# Interface mutations in an antibody Fv modelled against D-alanine--poly(phosphoribitol) ligase subunit 2

## The starting design and its site

The starting design was an antibody Fv modelled against a loop-and-helix surface of D-alanine--poly(phosphoribitol) ligase subunit 2 from Bacillota. All structures and binding outcomes described here were computed, and none was measured.

Target sequence: MNTKEKIKGFLSKFIKITEINDTDNIFEKGLVNSLFAMNLVNFIETEFDISIDNMELDLDNFKDINSIVALVEKKLAMEETV

Starting design: VH: QVQLVQSGAEVKKPGSSVKVSCKASGYTFTDYLIEWVRQAPGQGLEWMGIIDPYSGKTDYNQRFKGRVTITADESTSTAYMELSSLRSEDTAVYYCARSGYYITDPFDLWGQGTLVTVSS VL: DIVMTQTPLSLSVTPGQPASISCRSSQSLVDDLGNTVLHWYLQKPGQSPQLLIYEVSKRASGVPDRFSGSGSGTDFTLKISRVEAEDVGVYYCMQGLELPYTFGQGTKLEIK

Predicted starting complex, target first:
């Protein structure tokens, strides 16, 4: 499964209606609250074996599926070059 | 004031259909889901289905075998439940209820109920 | 479907005395994050249901602290430490883990 499919798969386990559009602002739609955001970060760090620091925990990186995927793929590329 | 207000009581003949409305006010309609639950006289509660008013996506209790159709109208903040091929067993109070998006979210706001009586 | 079984189906309580209602599910109500999707509703005479307790033990807004919920997995309990006249009605447990959502049969609480 690709990065996007893994993230959408995680979110769909915990919401009643599973269709999440890639560009929906997930905080504005009530799909991710601040408490659930910590579970999402933990999933990402474990699933992709990456570390997300506090400076990366911002609304621009986590506003929608596409932004989260871009952050994860950026982190994965950085680890390959080290 | 946050509330769900349902349409009035209906008397129907077997084989007909009924459409119950549920109007939301005091909150952003598309930020929550709408659930439908019925209660036959002197009986317990039976879940019928759910709609996400933002996407229009629905899911139904298979017990109704496609007789239930749930819709929502964003412009009027109103959800609808239509039950077709009515039988006397469908005599019940029909409730709409609001729930949040998470599977852990309960039904935190209920409409006043709509009595539908099916008799010949 | 997940079957929800309540006991007793009715009870009659002297005001000021405690009450306890049992709810059992045919399978675990725990999700993949460890949350338990079990809720309690109260339907007072002539009214629609209202949320009382959610996620086993969390009280809804405005619910007095004499109401408490407990349990785990498949076995759940609602307790009222001191029953008051306004507590009369039918109490329902509900599972929200799997579709279709299902309710217990209800427990009617009366004042004697």
């Amino acid at each position: 499964m690709n990065t996007k499919e893994k993230i959408k798969g995680f979110l769909s386990k915990f919401i009643k209606i599973t269709e999440i559009n890639d560009t929906d602002n997930i905080f504005e739609k009530g799909l991710v609250n601040s408490l659930f955001a910590m579970n999402l970060v933990n999933f990402i760090e474990t699933e992709f074996d990456i570390s997300i620091d506090n400076m990366e925990l911002d609304l621009d990186n986590f506003k929608d599926i596409n932004s989260i995927v871009a952050l994860v793929e950026k982190k994965l590329a950085m680890e390959e070059t080290v | 004031q946050v509330q769900l207000v349902q349409s009035g009581a209906e008397v129907k003949k077997p084989g007909s259909s009924v459409k119950v409305s549920c109007k939301a006010s005091g909150y952003t309609f598309t930020d929550y889901l709408i659930e439908w639950v019925r209660q036959a006289p002197g009986q317990g509660l039976e879940w019928m289905g759910i709609i996400d008013p933002y996407s229009g996506k629905t899911d139904y209790n298979q017990r109704f075998k496609g007789r239930v159709t749930i819709t929502a109208d964003e412009s009027t903040s109103t959800a609808y439940m239509e039950l077709s091929s009515l039988r006397s067993e469908d005599t019940a109070v029909y409730y709409c209820a609001r729930s949040g998006y998470y599977i852990t979210d309960p039904f935190d706001l209920w409409g006043q109920g709509t009595l539908v009586t099916v008799s010949s | 479907d997940i079957v929800m079984t309540q006991t007793p189906l009715s009870l009659s309580v002297t005001p000021g005395q405690p009450a306890s209602i049992s709810c059992r599910s045919s399978q675990s109500l725990v999700d993949d994050l460890g949350n338990t999707v079990l809720h309690w509703y109260l339907q007072k005479p002539g009214q629609s249901p209202q949320l009382l307790i959610y996620e086993v033990s969390k009280r809804a807004s405005g619910v007095p602290d004499r109401f408490s919920g407990s349990g785990s997995g498949t076995d759940f309990t609602l307790k009222i430490s001191r029953v008051e006249a306004e507590d009369v009605g039918v109490y329902y447990c509900m599972q929200g883990l799997e579709l279709p959502y299902t309710f217990g049969q209800g427990t009617k609480l009366e004042i004697k």

Binder residues carry the prefix H: (heavy chain) or L: (light chain), and target residues have none. Numbering is sequential along each chain.

The interface centred on the target's K16, which formed a salt bridge with H:E35, hydrogen-bonded to H:S99 and the backbone of H:D105, and lay against H:L33 and H:I50. In CDR-H3, H:Y101 and H:I103 made backbone-to-backbone hydrogen bonds with K16 and F14, respectively. CDR-H2 covered I17 and K29, while CDR-L1 met the helical residues K13, F14, F36 and N39. Each mutant was built from, and compared with, the incumbent, meaning the best design up to that point.

## The F14 to K16 segment and its flanks

The first mutant combined H:I103->Y, H:F107->W and L:D32->W. H:I103 had rested against F14 and K16, H:F107 had grazed K16, and L:D32 had touched F14 and formed a salt bridge with K13. For this variant, the predicted affinity declined sharply. No reliable binding geometry emerged. Loss of the salt bridge and crowding by three larger side chains were both plausible causes.

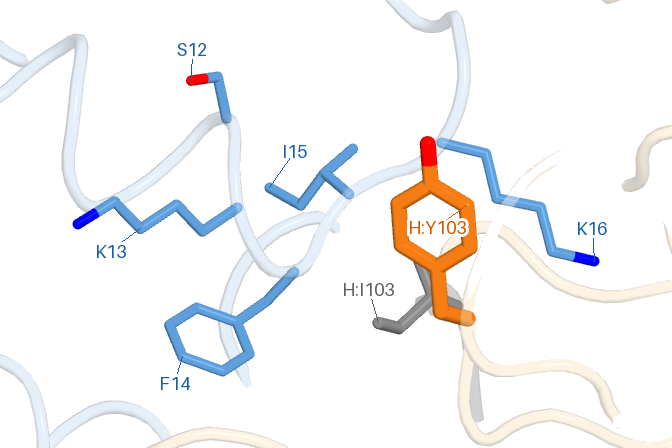
H:I103->Y is shown beside target residues S12 to K16, with the old side chain in gray, the new one in orange and the target's residues in blue. Throughout, dashed lines are the polar contacts of just the one model drawn; some don't hold up in repeat predictions, and the text doesn't count them.

H:I103->W alone replaced the same isoleucine beside F14 and K16. Carrying this mutation, the modelled complex appeared less stable than that of the incumbent. The tryptophan kept the backbone bond to F14, touched F14, I15 and K16, and hydrogen-bonded to the backbones of S12 and I15. Neighbouring tyrosines also gained contacts, although L:D32 lost its contact with F14. These changes, mostly gains, did not explain the decline.

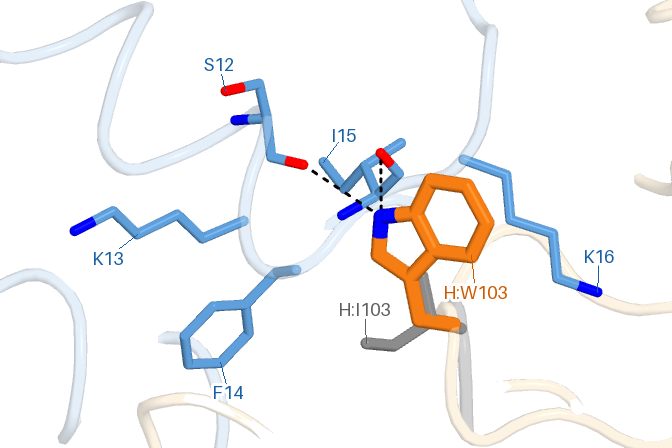
H:I103->W is shown with target residues S12 to K16.

The next mutant carried H:Y54->I, H:G100->R and H:F107->L. The tyrosine had leaned on K29, and the other two residues had only brushed K16. Predicted binding after these mutations was, tentatively, unchanged, and the incumbent was retained. H:I54 scarcely reached K29, H:R100 skimmed K16 and G30, and H:L107 made no consistent contact, while H:D59 replaced H:K57 against I17. The contact between H:Y54 and K29 therefore seemed dispensable, unless opposing effects had cancelled.

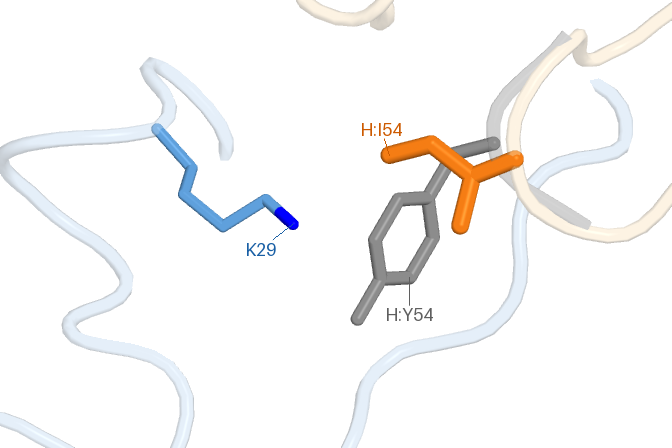
H:Y54->I is shown near the target's K29, with the old binder superimposed on the new pose.

H:L33->F, H:Y102->F and L:D31->Y were introduced together. H:L33 had flanked K16, and L:D31 had lightly touched F14. H:Y102 had contacted I15, L31, N33 and F36 and hydrogen-bonded to the backbone of L31, V32 and N33. In the model, the combination likely disfavored complex formation. The binder could not be placed with confidence. Removal of the tyrosine hydroxyl may have cost hydrogen bonds, but the new rings at the other two positions could also have contributed.

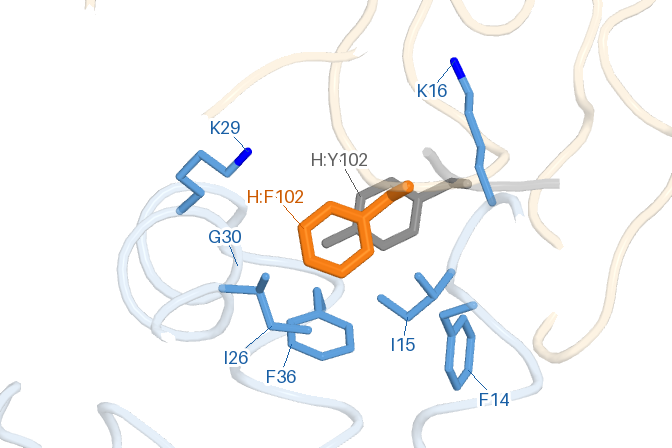
H:Y102->F is shown among target residues including F14, I15, K29 and F36.

H:Y101->V was paired with L:L33->V. The tyrosine had lain against the target's L31, and the leucine against F14, F36 and N39. For this variant, the computed affinity held about steady, and the pair was not adopted. H:V101 preserved the backbone bond to K16 but lost L31, and L:V33 kept F14 and N39 but lost F36. Contacts of H:K57 with I17 and L:D32 with F14 also lapsed. The backbone bond needed no aromatic ring, which may explain the tolerance at H:101.

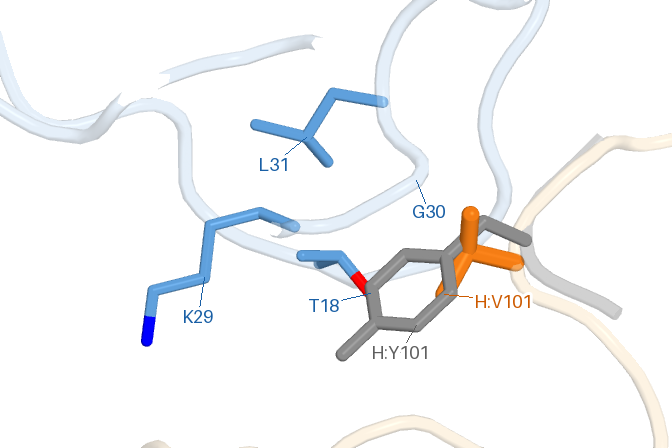
H:Y101->V is shown with target residues T18, K29, G30 and L31.

## The K16 pocket and neighbouring I17

Another mutant combined H:E35->Y, H:D52->I and H:G100->R. H:E35 had supplied the salt bridge to K16, H:D52 had touched I17, and H:G100 had sat at the edge of K16. With these mutations, the predicted complex appeared far less stable than that of the incumbent, and its geometry was uncertain. An enclosed lysine generally benefits from a nearby negative charge, making loss of the glutamate a reasonable suspect, although it was never tested alone.

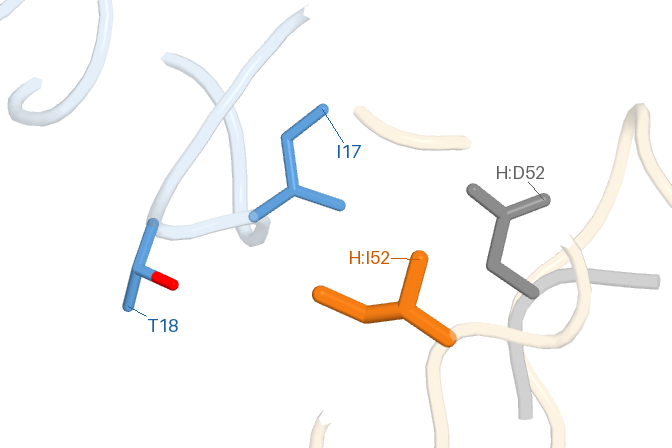
H:D52->I is shown beside target residues I17 and T18.

H:D52->I, H:K57->L and H:I103->P altered two residues that touched I17 and one whose backbone bonded to F14. Predicted binding after these mutations was, tentatively, much reduced. The model settled on no dependable arrangement. Proline lacks an amide hydrogen and restricts the backbone, so it may have disturbed the pairing with F14, alongside any cost at I17.

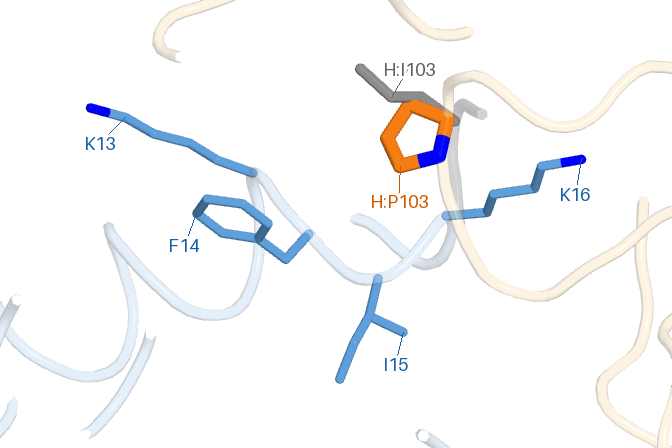
H:I103->P is shown with target residues K13 to K16.

## CDR-H3 and the surface between F14 and L31

H:Y102->F and H:I103->G changed the tyrosine bonded to the backbone of target residues L31 to N33 and the isoleucine lying over F14 and K16. The pair was predicted to disfavor complex formation strongly. No trustworthy contacts could be assigned. The missing hydroxyl, the loss of a hydrophobic side chain and the flexibility of glycine could each have loosened the loop.

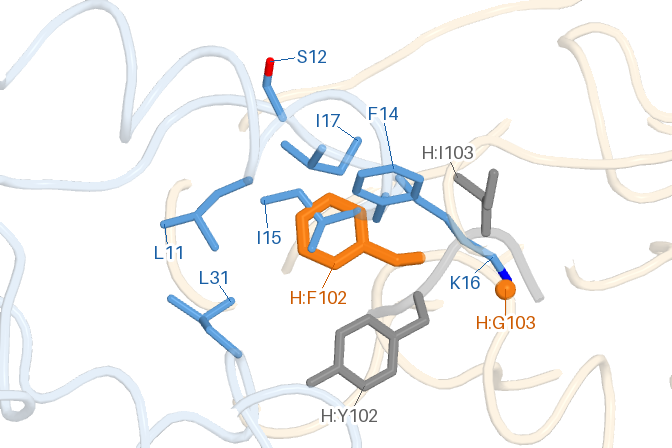
H:Y102->F and H:I103->G are superimposed on the earlier design's pose, near target residues including F14, I15, K16 and L31.

H:L33->F and H:I103->R replaced two aliphatic neighbours of K16, the second of which also touched F14. For this variant, the predicted affinity declined. H:F33 reached K16 and I17. H:R103 kept the backbone bond to F14 and bonded to the S12 backbone, but no longer nestled against F14 or K16. Packing was also lost between H:D52 and I17, H:Y102 and N33, and L:D32 and F14. A positive charge may have been a poor match beside a phenylalanine and a lysine, though its effect was not isolated.

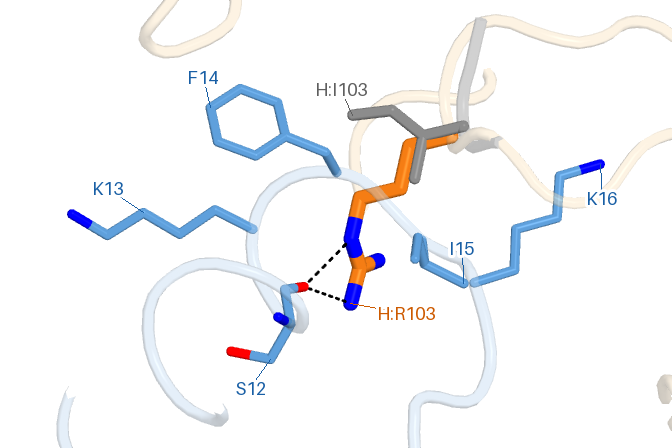
H:I103->R is shown with target residues S12 to K16.

H:Y101->V, H:Y102->R and H:I103->F changed three consecutive residues. The first had touched the target's L31, the second I15, L31 to N33 and F36, and the third F14 and K16. Carrying these mutations, the modelled complex appeared more stable, and this mutant became the incumbent.

Both backbone-to-backbone bonds survived. H:V101 contacted T18, G30 and L31, H:R102 retained only L31, and H:F103 covered F14, I15 and K16. L:Y101 joined the residues around K16, while H:Y54 left K29 and H:K57 left I17. The phenyl ring may have suited the largely nonpolar surface at F14 and I15, but the gain could be credited only to the three mutations together.

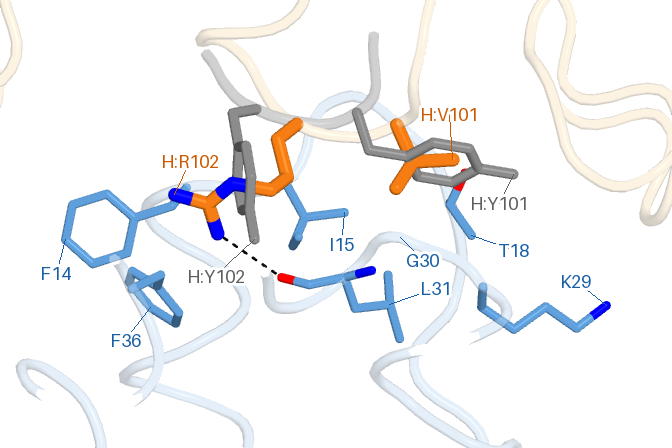
H:Y102->R and H:Y101->V are shown among target residues including T18, G30, L31 and F36.

On this background, H:L33->R, H:D52->S and H:V101->I were combined. H:L33 had bordered K16, H:D52 had touched I17 and hydrogen-bonded to T18, and H:V101 had met T18, G30 and L31. Predicted binding after these mutations was, tentatively, greatly reduced. The binder's position was poorly defined. Repulsion between the arginine and K16 was one possible cause, and disruption of the bond to T18 another.

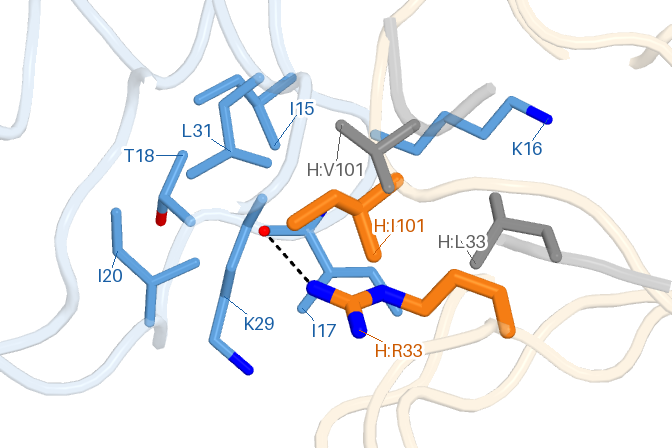
H:V101->I and H:L33->R are shown with target residues including K16, I17, T18 and L31.

H:R102->F alone replaced the arginine resting on the target's L31. According to the model, it likely disfavored complex formation by a wide margin. Yet the phenylalanine touched F14, I15, L31, N33 and F36, and H:K57 gained a salt bridge with E19, while H:V101 lost G30 and L:L33 lost F36. The contacts did not account for so large a decline. Unlike tyrosine and arginine, phenylalanine cannot donate a side-chain hydrogen bond, so it may have covered the target's backbone without satisfying its polar groups.

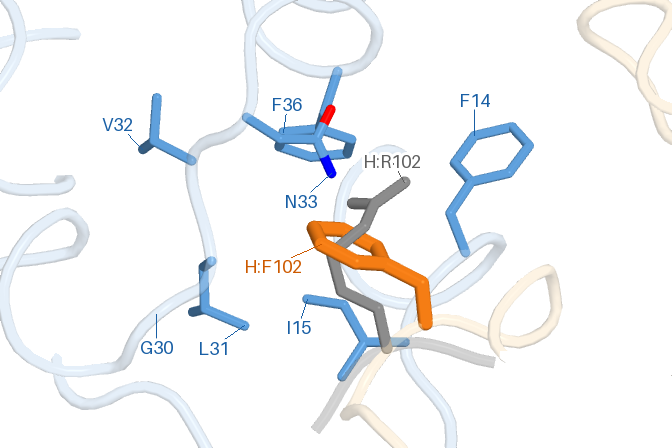
H:R102->F is shown with target residues including F14, I15, L31, N33 and F36.

H:G100->D replaced a glycine whose backbone hydrogen-bonded to K16 in the incumbent. For this variant, the predicted affinity fell steeply, and no well-defined complex was obtained. Aspartate may have distorted the loop or been repelled by the acidic residues already around K16. Size alone was a less convincing reason, because arginine here had been tolerated in one earlier combination.

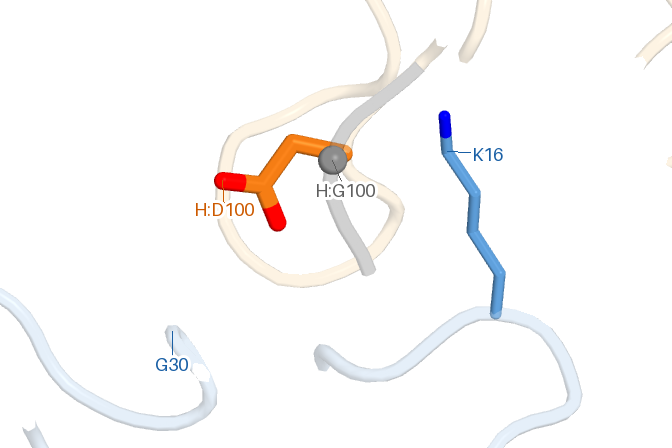
H:G100->D is superimposed on the earlier design's pose beside target residues K16 and G30.

## The light-chain contacts and the heavy-chain loops

L:L33->V was next tested alone, at a leucine that by then touched F10, F14, F36 and N39. Carrying this mutation, the predicted complex appeared more stable, and the mutant became the incumbent. The valine kept F14, F36 and N39 and lost F10, so the contacts offered no clear explanation. A compact side chain may have fitted this aromatic patch more easily. Any such benefit seemed to depend on context, since the same mutation paired with H:Y101->V had left the starting design about level.

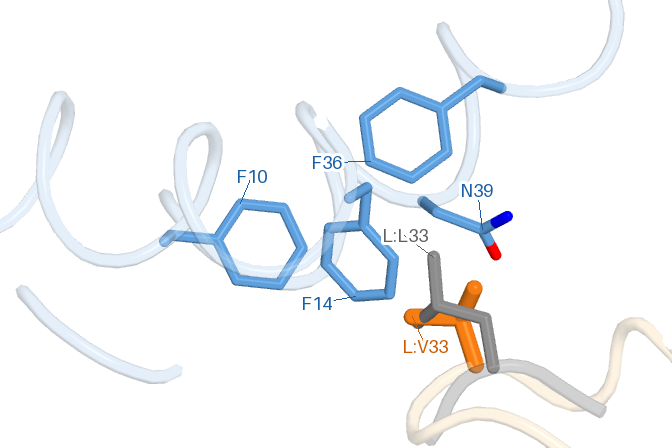
L:L33->V is shown against target residues F10, F14, F36 and N39.

H:T58->V, H:V101->W and H:F103->D followed. The threonine had grazed I17, the valine had contacted T18, G30 and L31, and the phenylalanine had spanned F14 to K16. Computed binding after these mutations was, tentatively, far weaker. H:V58 remained marginal, and H:W101 touched I15, K29 and L31 and bonded to the K29 backbone. H:D103 lay against F14 only. The light chain lost its K13 salt bridge and contacts from L:D31 to F14 and L:V33 to F36, while H:K57 paired with E19. Both backbone-to-backbone bonds persisted, suggesting that they were insufficient without suitable side chains around them.

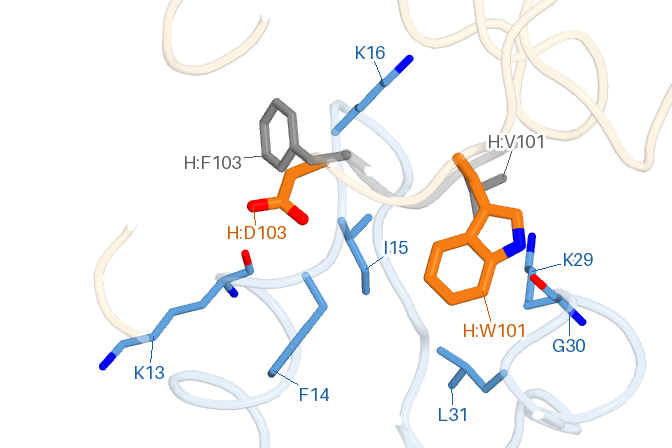
H:V101->W and H:F103->D are shown with target residues K13 to K16 and K29 to L31.

H:V101->L was combined with L:Y101->F. The valine had met T18, G30 and L31, and the light-chain tyrosine had bordered K16. The pair likely favored complex formation in the model and was carried forward. H:L101 kept the backbone bond to K16 and lay against K29 and L31, while L:F101 still touched K16. Leucine may have better reached the aliphatic part of K29, or removal of the hydroxyl may have eased packing around K16; the two effects were not separated.

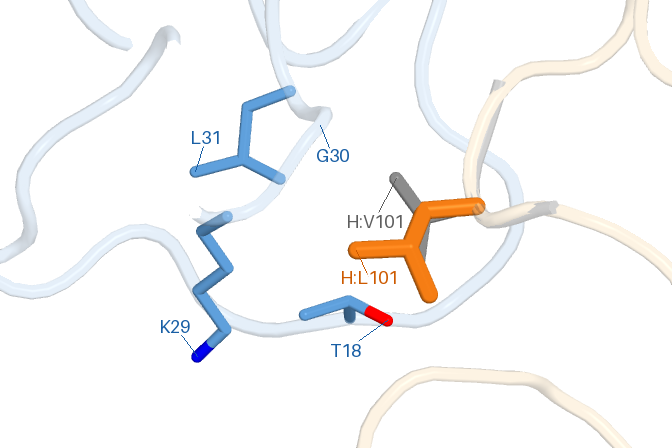
H:V101->L is shown with target residues T18, K29, G30 and L31.

H:D52->S, H:S99->I and H:L101->G were then introduced. H:D52 had engaged I17 and T18, H:S99 had hydrogen-bonded to K16, and H:L101 had paired with the K16 backbone while touching K29 and L31. For this variant, the predicted affinity dropped substantially. The binding mode could not be resolved. Isoleucine could not replace the serine's side-chain hydrogen bond, and glycine offered no side chain for packing, but neither change could be singled out from the three.

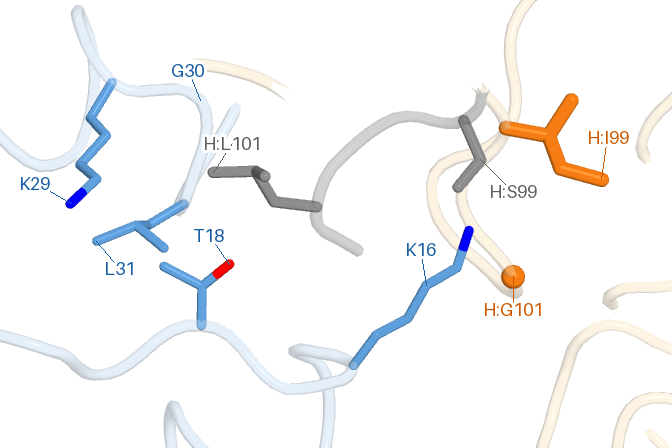
H:L101->G and H:S99->I are superimposed on the earlier design's pose near target residues K16, T18 and K29 to L31.

## The interface as a whole

The best design carried H:Y101->L, H:Y102->R, H:I103->F, L:L33->V and L:Y101->F. Its predicted binding was far better than that of the starting design, and its interface was modelled with confidence.

Final design: VH: QVQLVQSGAEVKKPGSSVKVSCKASGYTFTDYLIEWVRQAPGQGLEWMGIIDPYSGKTDYNQRFKGRVTITADESTSTAYMELSSLRSEDTAVYYCARSGLRFTDPFDLWGQGTLVTVSS VL: DIVMTQTPLSLSVTPGQPASISCRSSQSLVDDVGNTVLHWYLQKPGQSPQLLIYEVSKRASGVPDRFSGSGSGTDFTLKISRVEAEDVGVYYCMQGLELPFTFGQGTKLEIK

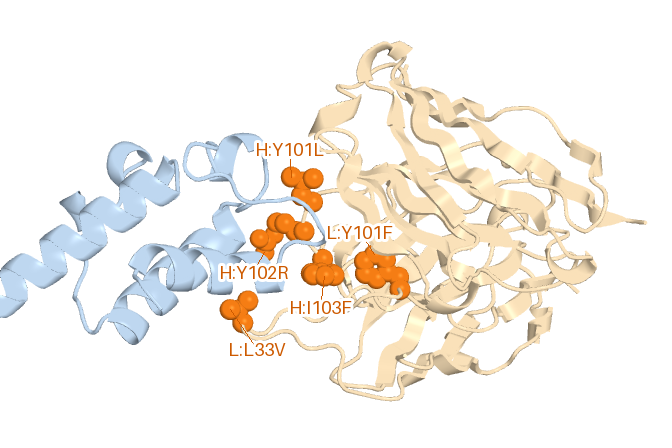
The whole final complex is shown with the target in pale blue, the binder in pale orange and the side chains that differ from the start as orange spheres.

The predictions favored a binder that enclosed K16, with an acidic partner at H:E35, hydrogen bonds from H:S99 and the backbones of H:G100 and H:D105, and nonpolar walls from H:L33, H:I50 and L:F101. On the flanks, the best design kept H:D52 bonded to T18 and L:D32 paired with K13, and placed a small hydrophobic residue, L:V33, against F10, F14, F36 and N39.

In CDR-H3, they favored backbone pairing with K16 and F14, supported by an aliphatic residue at H:101 and phenylalanine at H:103. At H:102 they clearly preferred arginine to phenylalanine, and in the final model the arginine bonded to the target's L31 backbone and touched F36.

Single mutations argued against aspartate at H:100, phenylalanine at H:102 and tryptophan at H:103. Combined mutations argued, less directly, against removing the polar partners of K16, placing arginine at H:33, or putting a charged residue, glycine or proline at H:103. Additional contacts alone were not a dependable sign of stronger predicted binding.